Nanobody design against the anaerobic ribonucleoside-triphosphate reductase-activating protein

The target is the anaerobic ribonucleoside-triphosphate reductase-activating protein from Bacillaceae; the sequence used may be one domain of it.

Target sequence: MMEIARVLSIYHDSVVDGEGLRTVIFFAGCPHYCKGCHNPRSWNIRNGREMDVQQIVKEAWNPLTDITLSGGDPFFQAEAAASVARQLKELGKNIWAYTGWTIEELRENKDPHQLELLKYVDVLVDGPFILAERDLTLSFRGSRNQRIIEMGNE

Starting binder, a nanobody numbered sequentially from its first residue: QVQLQESGGGLVQPGGSLRLSCAASGSLSRFVSMGWYRQDPGKGRELVALILSTGLTNYAGSVKGRFTISRDNAKNTVYLEMSSLKPEDTAVYYCNARKRLTPKRFEDFWGQGTQVTVSS

The predicted pose of the binder on its target:
């Protein structure tokens, strides 16, 4: 039985959404409402089109790229995002994920789907965008509070 | 212990067809994916086709539309149907099976390879 997610877009050949050449899956839905957000259209999950997980994996396949989970917040749709991530790992992909939660918050929430998604993520960029912390010199982050976390084999 | 045995390689004229087989020593249900890779003389090994345990298939761009991967769980065998073969398809073809150890770690098993030669 296939899970369903709301997806804004799947963008190939990005060089700005993580290390290396990446295919970016922009999930719809974000509960954070960050001031100065670069993509406020992503807040409303209904702005995404409905896709089953197999369709997402098929459309995200690119022999030249690795994967970034982004958009709104992929942890907002964690069950479907974990299923996508699991299958992309089976295809040999390195996975980056962006989230407005901190890793501490994700672990304290104890949401089993968010914890499952974390298992498949190689690099987590965590933390909300904070306009007062904005720094245009940062790679792969918008504000100084955000962290790039290598998620090891935990 | 996992053993993979490829068969079906050989010499074929351009435009011809071949079917490669990879028989596993036991149930395919142990693996999250199986696939075919090929290696040209003097080059690295490249992915040709993969099939996941969910049935999802993926192909290298150079073979899409010409090659088809499939599996038969009752026979513990994975197939590569190759059609419209070109001289560029000449390589040693290796069967791969991948077993999940952890969410991010896998163990790969390889066959010994079978030669495919496409020559006018």
């Amino acid at each position: 039985m296939m899970e369903i997610a709301r997806v804004l877009s799947i963008y190939h050949d990005s060089v700005v959404d993580g290390e290396g050449l990446r295919t970016v899956i922009f999930f719809a839905g974000c509960p954070h409402y960050c001031k100065g957000c670069h993509n406020p259209r992503s807040w409303n999950i209904r702005n995404g089109r409905e896709m089953d997980v197999q369709q997402i994996v098929k459309e995200a396949w690119n022999p030249l790229t690795d994967i970034t989970l982004s958009g709104g917040d992929p942890f907002f749709q964690a069950e479907a995002a974990a299923s996508v991530a699991r299958q992309l790992k089976e295809l040999g992909k390195n996975i980056w994920a962006y989230t407005g939660w901190t890793i501490e918050e994700l672990r304290e929430n104890k949401d089993p789907h968010q914890l499952e998604l974390l298992k498949y993520v190689d690099v987590l960029v965590d933390g909300p965008f904070i306009l007062a912390e904005r720094d245009l010199t940062l790679s792969f982050r918008g504000s100084r509070n955000q962290r790039i976390i290598e998620m090891g084999n935990e | 212990q996992v053993q993979l045995q490829e068969s079906g390689g050989g010499l074929v004229q351009p435009g011809g067809s071949l079917r490669l087989s990879c028989a596993a020593s036991g149930s395919l249900s142990r693996f999250v994916s199986m696939g075919w890779y090929r290696q040209d003389p003097g080059k690295g090994r490249e992915l040709v086709a993969l099939i996941l345990s969910t049935g999802l298939t993926n192909y290298a761009g150079s073979v899409k539309g010409r090659f088809t991967i499939s599996r038969d769980n009752a026979k513990n065998t994975v197939y590569l149907e190759m059609s419209s073969l070109k001289p560029e398809d000449t390589a040693v073809y290796y069967c791969n099976a991948r077993k999940r150890l952890t969410p991010k770690r896998f163990e790969d098993f390889w066959g010994q390879g079978t030669q495919v030669t496409v020559s006018s």

Every structure described here, and every gain, loss or lack of change in binding, is a computed estimate and not a laboratory measurement.

The first variant carries two edits to the starting design, M34N in CDR1 and K104R in CDR3. Met34 has no steady contact with the target. Lys104 is much busier: it packs against the target's Lys89, Lys119, Tyr120 and Asp122, and its side chain hydrogen-bonds to the backbone of Val121 and Gly152. The variant is a poorer predicted binder, so the starting design remains the current lead. The model gives no clear placement for either new side chain. Arginine keeps lysine's positive charge, so charge alone does not account for the result, and the pair leaves open which edit matters.

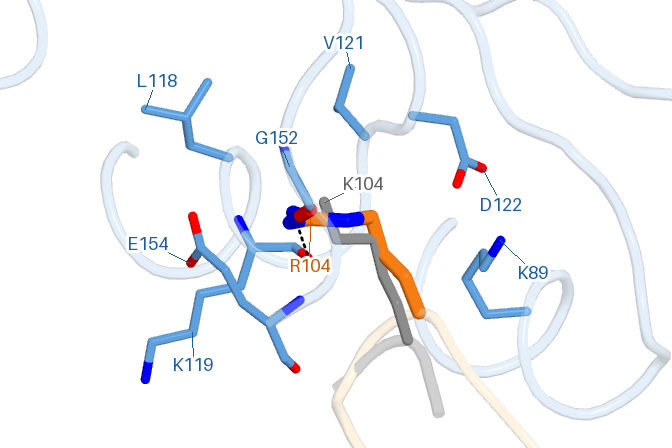
Close-up of K104R, with the old side chain gray, the new one orange and the target's residues blue, including Lys89, Lys119, Val121 and Gly152. In every panel, a dashed line is a polar contact in that particular model; the text counts only contacts that most of the models share.

The next variant puts tyrosine at two places, V32Y in CDR1 and N58Y in CDR2. In the lead, Val32 rests against the target's Glu90, and Asn58 against its Trp61. Predicted affinity falls, and neither edit is kept. Where the two tyrosines would sit is uncertain. Tyrosine is much larger than valine or asparagine, so crowding is a fair guess, though the two sites cannot be told apart here.

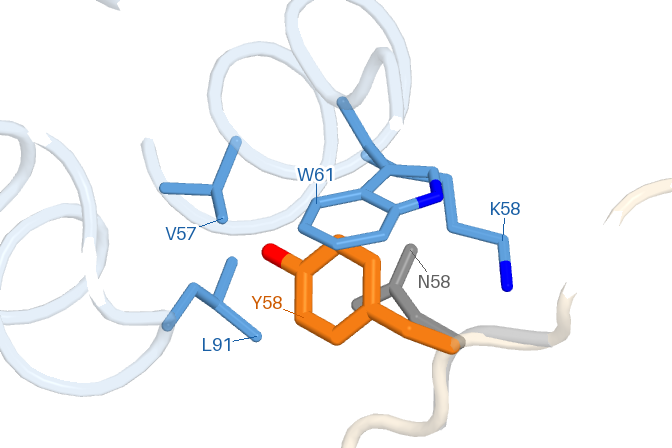
Close-up of N58Y, laid onto the earlier design's pose, near the target's Val57, Lys58, Trp61 and Leu91.

L56F in CDR2 and K104M in CDR3 come together in another variant of the starting design. Leu56 packs against the target's Gln54 and Val57, while Lys104 holds the contacts already described, including its hydrogen bonds to the backbone of Val121 and Gly152. By the model, this variant is less likely to bind, and the lead does not change. No dependable contacts can be read for Phe56 or Met104. Methionine has no charge and cannot donate the hydrogen bonds that lysine can, which probably contributes, but the part played by L56F is unknown.

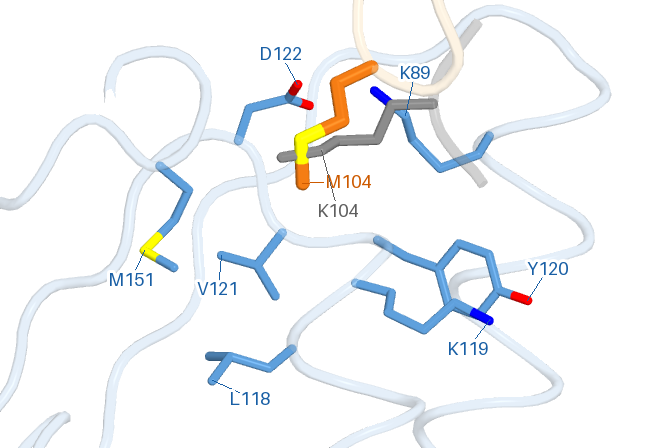
Close-up of K104M, with the target's Lys89, Lys119, Tyr120, Val121 and Asp122 among the residues drawn.

R105Y is a single edit, also in CDR3. Arg105 packs against the target's Asn153 and has no other listed contact. Computed binding goes down, and arginine stays at 105. The tyrosine has no settled position in the model. The edit swaps a flexible, positively charged side chain for a neutral aromatic one, and losing the charge may matter, but one packing contact is thin evidence for any explanation.

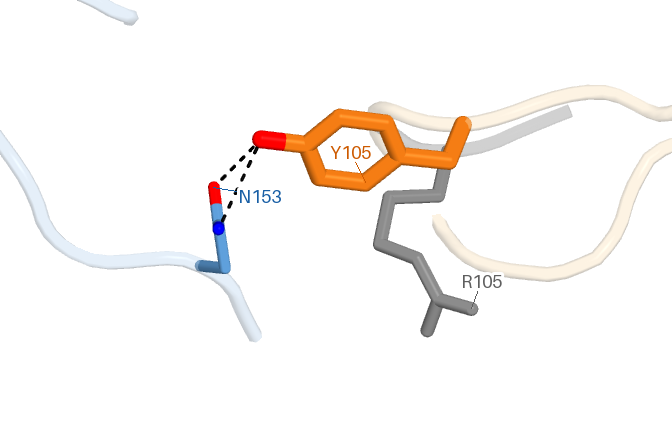
Close-up of R105Y beside the target's Asn153.

L50F, again alone, enlarges a CDR2 residue that only grazes the target's Leu91. It brings a predicted loss, and Leu50 is retained. The model does not place the phenylalanine with any certainty. Both side chains are nonpolar, so the likelier problem is size: the larger aromatic ring may not fit where leucine does.

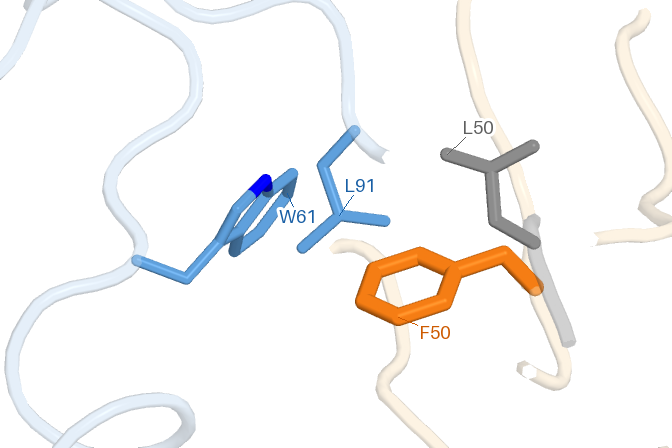
Close-up of L50F, with the target's Trp61 and Leu91.

L52I is a subtle edit in CDR2, since leucine and isoleucine have the same atoms in a different branching pattern. Leu52 packs against the target's Glu90 and Leu91. The variant is a better predicted binder and becomes the current lead, so L52I is carried forward. Ile52 keeps both contacts and adds the target's Gln87. Its neighbors change too: the binder's Ser53 now hydrogen-bonds to Glu90, and Thr54 both hydrogen-bonds to Gln87 and packs against it. In exchange, Arg100 and Phe106 in CDR3 lose their packing against Glu90. The changed branching may let this stretch of CDR2 sit better, with the new polar contacts outweighing what CDR3 gives up.

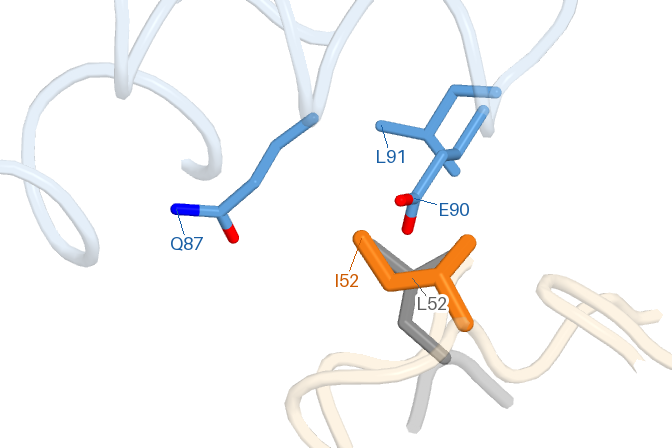
Close-up of L52I against the target's Gln87, Glu90 and Leu91.

On this new lead, L50F returns in company with L56V. Leu50 now packs against the target's Leu91, and Leu56 against its Val57. Predicted affinity falls a long way, and both leucines stay. Neither replacement has a clear position. One edit adds bulk and the other removes it, so both may disturb a fit that suits leucine. Phe50 also did poorly alone on the starting design, but nothing here isolates L56V.

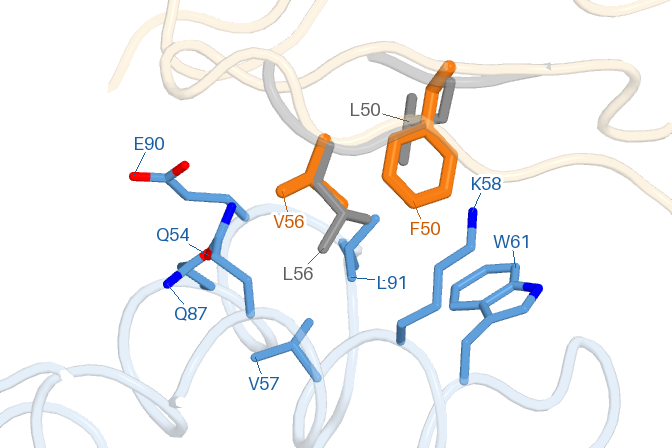
Close-up of L50F and L56V, laid onto the earlier design's pose, near the target's Val57, Trp61, Glu90 and Leu91.

P103Y changes one CDR3 residue. Pro103 packs against the target's Lys119 and Tyr120. The variant is much less likely to bind, by the model, and proline remains. The tyrosine's contacts cannot be read with confidence. Proline is compact and restricts the backbone, whereas tyrosine is bulkier and leaves the chain freer, so either the added size or the lost rigidity could be responsible.

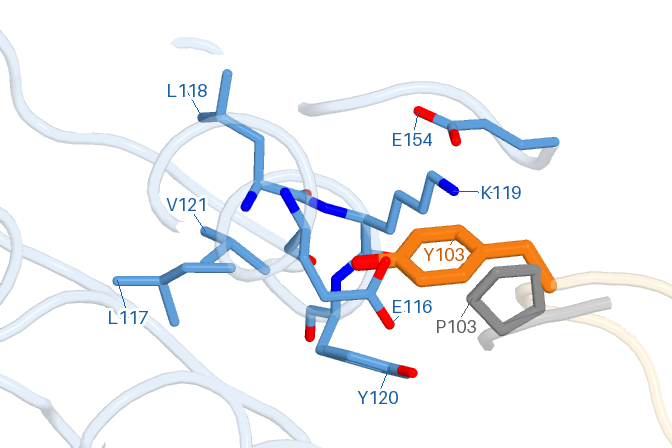
Close-up of P103Y, laid onto the earlier design's pose, with the target's Lys119, Tyr120 and Val121 among the residues drawn.

F106W exchanges one aromatic residue for a larger one. Phe106, in CDR3, packs against the target's Lys89. A large predicted loss follows, and the lead keeps its phenylalanine. No reliable placement emerges for the tryptophan. Since aromatic character is preserved, the extra bulk is the more likely difficulty.

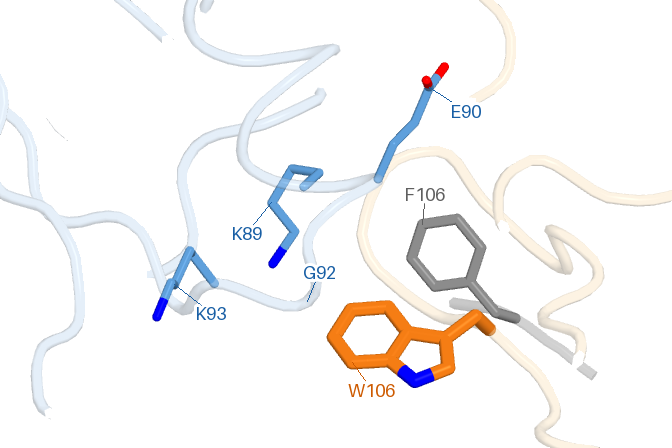
Close-up of F106W, with the target's Lys89, Glu90, Gly92 and Lys93.

L56F is tried again in CDR2, this time with Y59F. Leu56 packs against the target's Val57, and Tyr59 makes only slight contact with Trp61. The pair is a poorer predicted binder, so neither edit is adopted. This time the contacts are clear. Phe56 touches Val57, Lys58 and Leu91, more of the target than leucine did, and Phe59 still only brushes Trp61. The binder's Asn58 gains a hydrogen bond to Trp61, but Thr54 loses one to the target's Gln54, and the backbone of Thr57 loses its own to Lys58. Those lost hydrogen bonds may cost more than the added packing returns.

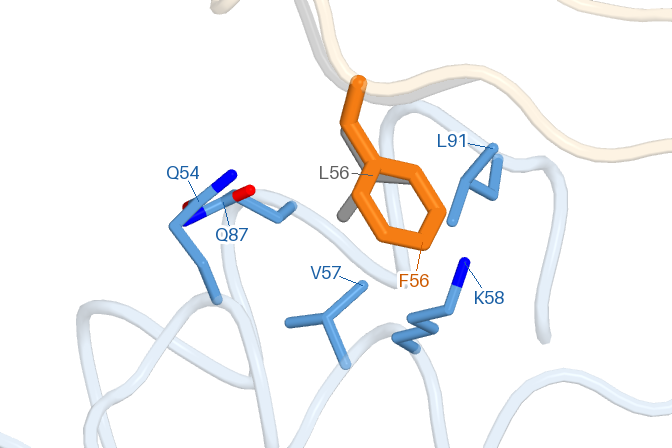
Close-up of L56F, with the target's Gln54, Val57, Lys58, Gln87 and Leu91.

L50S and N58S place serine at two CDR2 positions. Leu50 packs against the target's Leu91, and Asn58 against its Trp61. Computed binding goes down sharply, and the lead stands. Neither serine is confidently placed. Serine is small and polar, so it has little to offer two large nonpolar partners, but the separate cost of each edit is unknown.

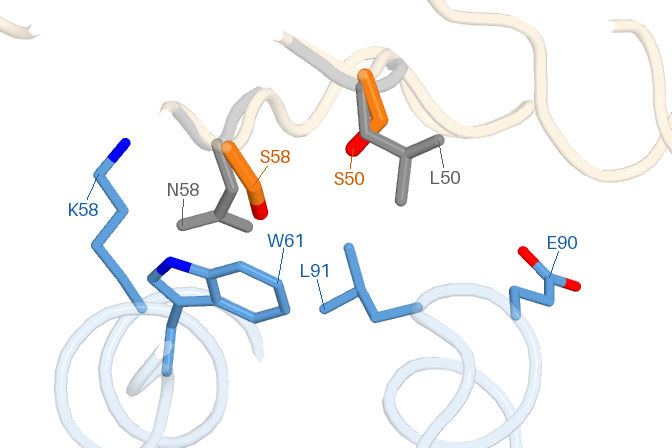
Close-up of N58S and L50S, laid onto the earlier design's pose, near the target's Lys58, Trp61, Glu90 and Leu91.

S53K in CDR2 is paired with R98Y in CDR3. Ser53 hydrogen-bonds to the target's Glu90 through both its backbone and its side chain, while Arg98 barely reaches Gly92. The variant is a far poorer predicted binder, and both original residues remain. The new side chains have no clear positions. Lysine's charge might be expected to suit Glu90, so the contacts do not explain the result. Lysine is much longer than serine, which may upset a close fit, but R98Y could equally be involved.

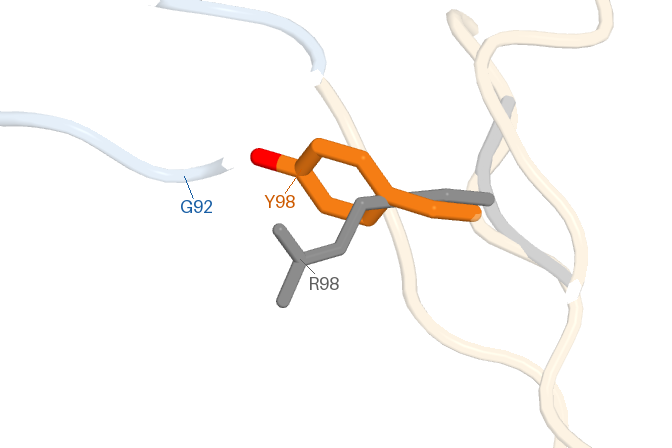
Close-up of R98Y, laid onto the earlier design's pose, beside the target's Gly92.

N58Q lengthens a CDR2 side chain, and F106L, made with it, replaces an aromatic CDR3 residue with a smaller nonpolar one. Asn58 packs against the target's Trp61, and Phe106 against its Lys89. Predicted affinity rises, and this variant becomes the current lead, with N58Q and F106L joining L52I. Gln58 still covers Trp61 and now reaches Leu91 as well, while Leu106 packs against Glu90. Lys104 shifts its contacts, gaining a side-chain hydrogen bond to the backbone of Lys119 and losing the one to Val121. Glutamine's extra length may explain the reach to Leu91, but how the gain divides between the edits is unknown.

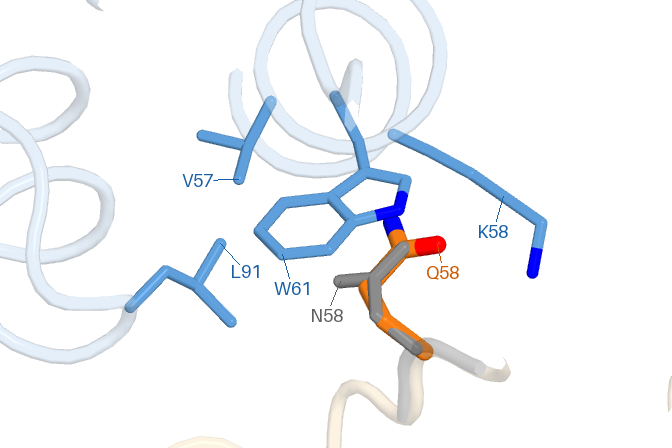
Close-up of N58Q, with the target's Val57, Lys58, Trp61 and Leu91.

S53N and R100K are the next pair, in CDR2 and CDR3. Ser53 has its two kinds of hydrogen bond to the target's Glu90. Arg100 forms a salt bridge with the same Glu90, despite lying close to the like-charged Arg86. The model gives a large predicted loss, and the lead is unchanged. Contacts for Asn53 and Lys100 remain unresolved. Lysine keeps the positive charge, so lost charge is not the reason; it does have fewer hydrogen-bonding groups than arginine, and asparagine is larger than serine. Either difference may count.

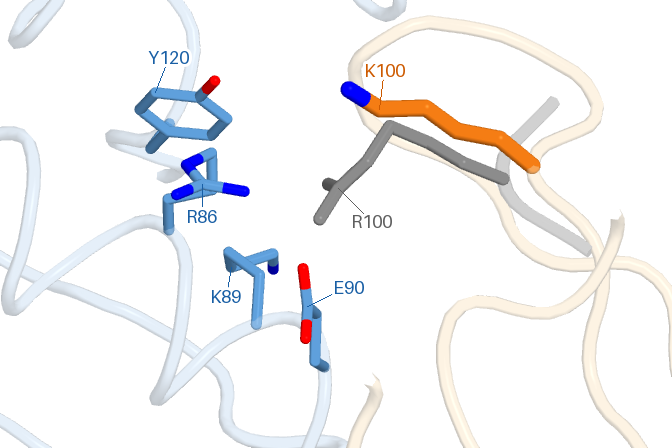
Close-up of R100K, laid onto the earlier design's pose, near the target's Arg86, Lys89, Glu90 and Tyr120.

S53N appears again, now with Q58W, both in CDR2. Ser53 holds Glu90 as before, and Gln58 packs against the target's Trp61 and Leu91. By the model, this variant is much less likely to bind, and neither edit is kept. The tryptophan and the asparagine both lack a settled position. Tryptophan could in principle stack on Trp61, but it is far bulkier than glutamine and may simply not fit.

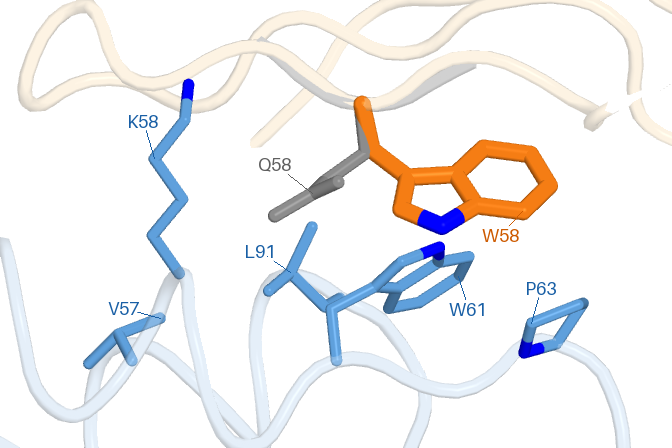
Close-up of Q58W, laid onto the earlier design's pose, near the target's Val57, Lys58, Trp61, Pro63 and Leu91.

T54I and L56F are two more CDR2 edits. Thr54 hydrogen-bonds to the target's Gln54 and Gln87 and packs against Gln87; Leu56 packs against Val57 and Lys58. Predicted affinity falls steeply, and the lead holds. No firm contacts are modelled for either replacement. Isoleucine's side chain cannot hydrogen-bond, so it cannot replace threonine's polar contacts with the two glutamines. That is a plausible part of the loss, with L56F as a possible second part.

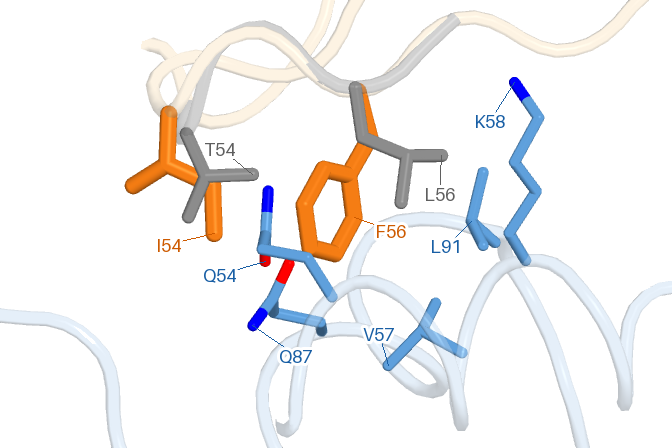
Close-up of L56F and T54I, laid onto the earlier design's pose, with the target's Gln54, Val57, Lys58, Gln87 and Leu91.

Q58V in CDR2 comes with K104R in CDR3. Gln58 packs against the target's Trp61 and Leu91. Lys104 hydrogen-bonds to Lys89 through its own backbone, reaches the backbone of Lys119 and Gly152 with its side chain, and packs against several neighbors. The variant is a far better predicted binder and becomes the current lead, keeping both edits. Val58 still covers Trp61 and Leu91. Arg104 keeps the backbone bond to Lys89, and its side chain now hydrogen-bonds to the backbone of Leu118, Lys119, Val121, Met151 and Gly152. Arginine has more hydrogen-bonding groups than lysine, which fits this wider network, but the share due to Q58V is not isolated.

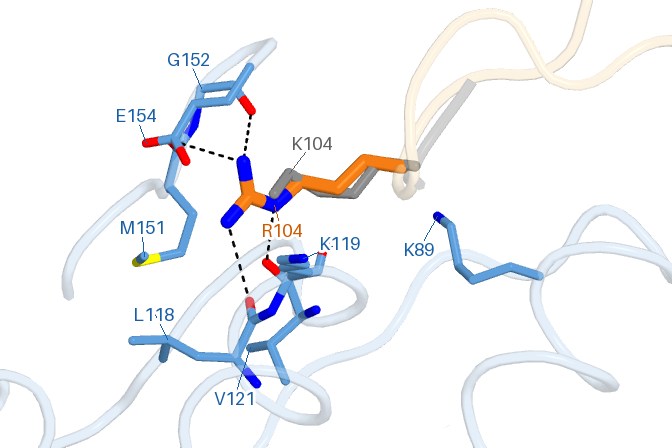
Close-up of K104R, with the target's Lys89, Leu118, Lys119, Val121, Met151 and Gly152 among the residues drawn.

This last lead is the best design overall, and its predicted binding is far better than the starting design's. It differs from the start by L52I, N58V (reached through glutamine), K104R and F106L.

Best design: QVQLQESGGGLVQPGGSLRLSCAASGSLSRFVSMGWYRQDPGKGRELVALIISTGLTVYAGSVKGRFTISRDNAKNTVYLEMSSLKPEDTAVYYCNARKRLTPRRLEDFWGQGTQVTVSS

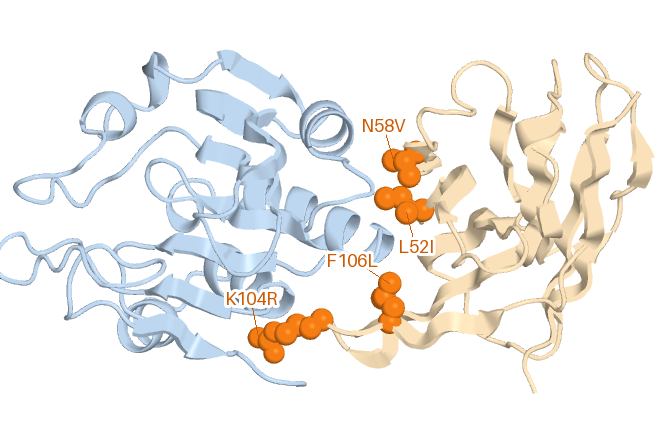
The whole final complex, with the target pale blue, the binder pale orange and the side chains that differ from the start shown as orange spheres.

Taken together, the predictions favor a binder that meets three neighboring parts of this target in different ways. Around the target's Trp61 and Leu91, they favor nonpolar side chains of moderate size: Leu47, Leu50 and Val58 in the best design. Phenylalanine at 50 is predicted to hurt even on its own. At 58, tyrosine, serine and tryptophan all appear in losing pairs, while glutamine and then valine appear in gaining ones, so the pattern is suggestive but never isolated.

Around Glu90 and Gln87, the favored mix is small polar residues, a positive charge and compact nonpolar packing. Ser53 and Arg100 hold Glu90, Thr54 holds Gln87, and Ile52 packs across both; L52I is the one gain seen from a single edit. Changes at 53, 54 and 100 all accompany large predicted losses, though always in pairs. At 106, leucine belongs to a gaining pair, while tryptophan alone is strongly disfavored.

Along the target's 118 to 122 stretch and the loop near Gly152, the best design uses a long, positively charged side chain at 104 that can hydrogen-bond to the target's backbone. Arginine's value there seems to depend on its surroundings, since it also appears in the losing pair with M34N. Pro103 and Arg105 are best left alone, as a tyrosine at either is predicted to weaken binding. Leu56 is also the safer choice, since every pair that changes it loses. The broadest caution is against adding bulky aromatic side chains to this interface: no variant that introduces one is predicted to improve binding.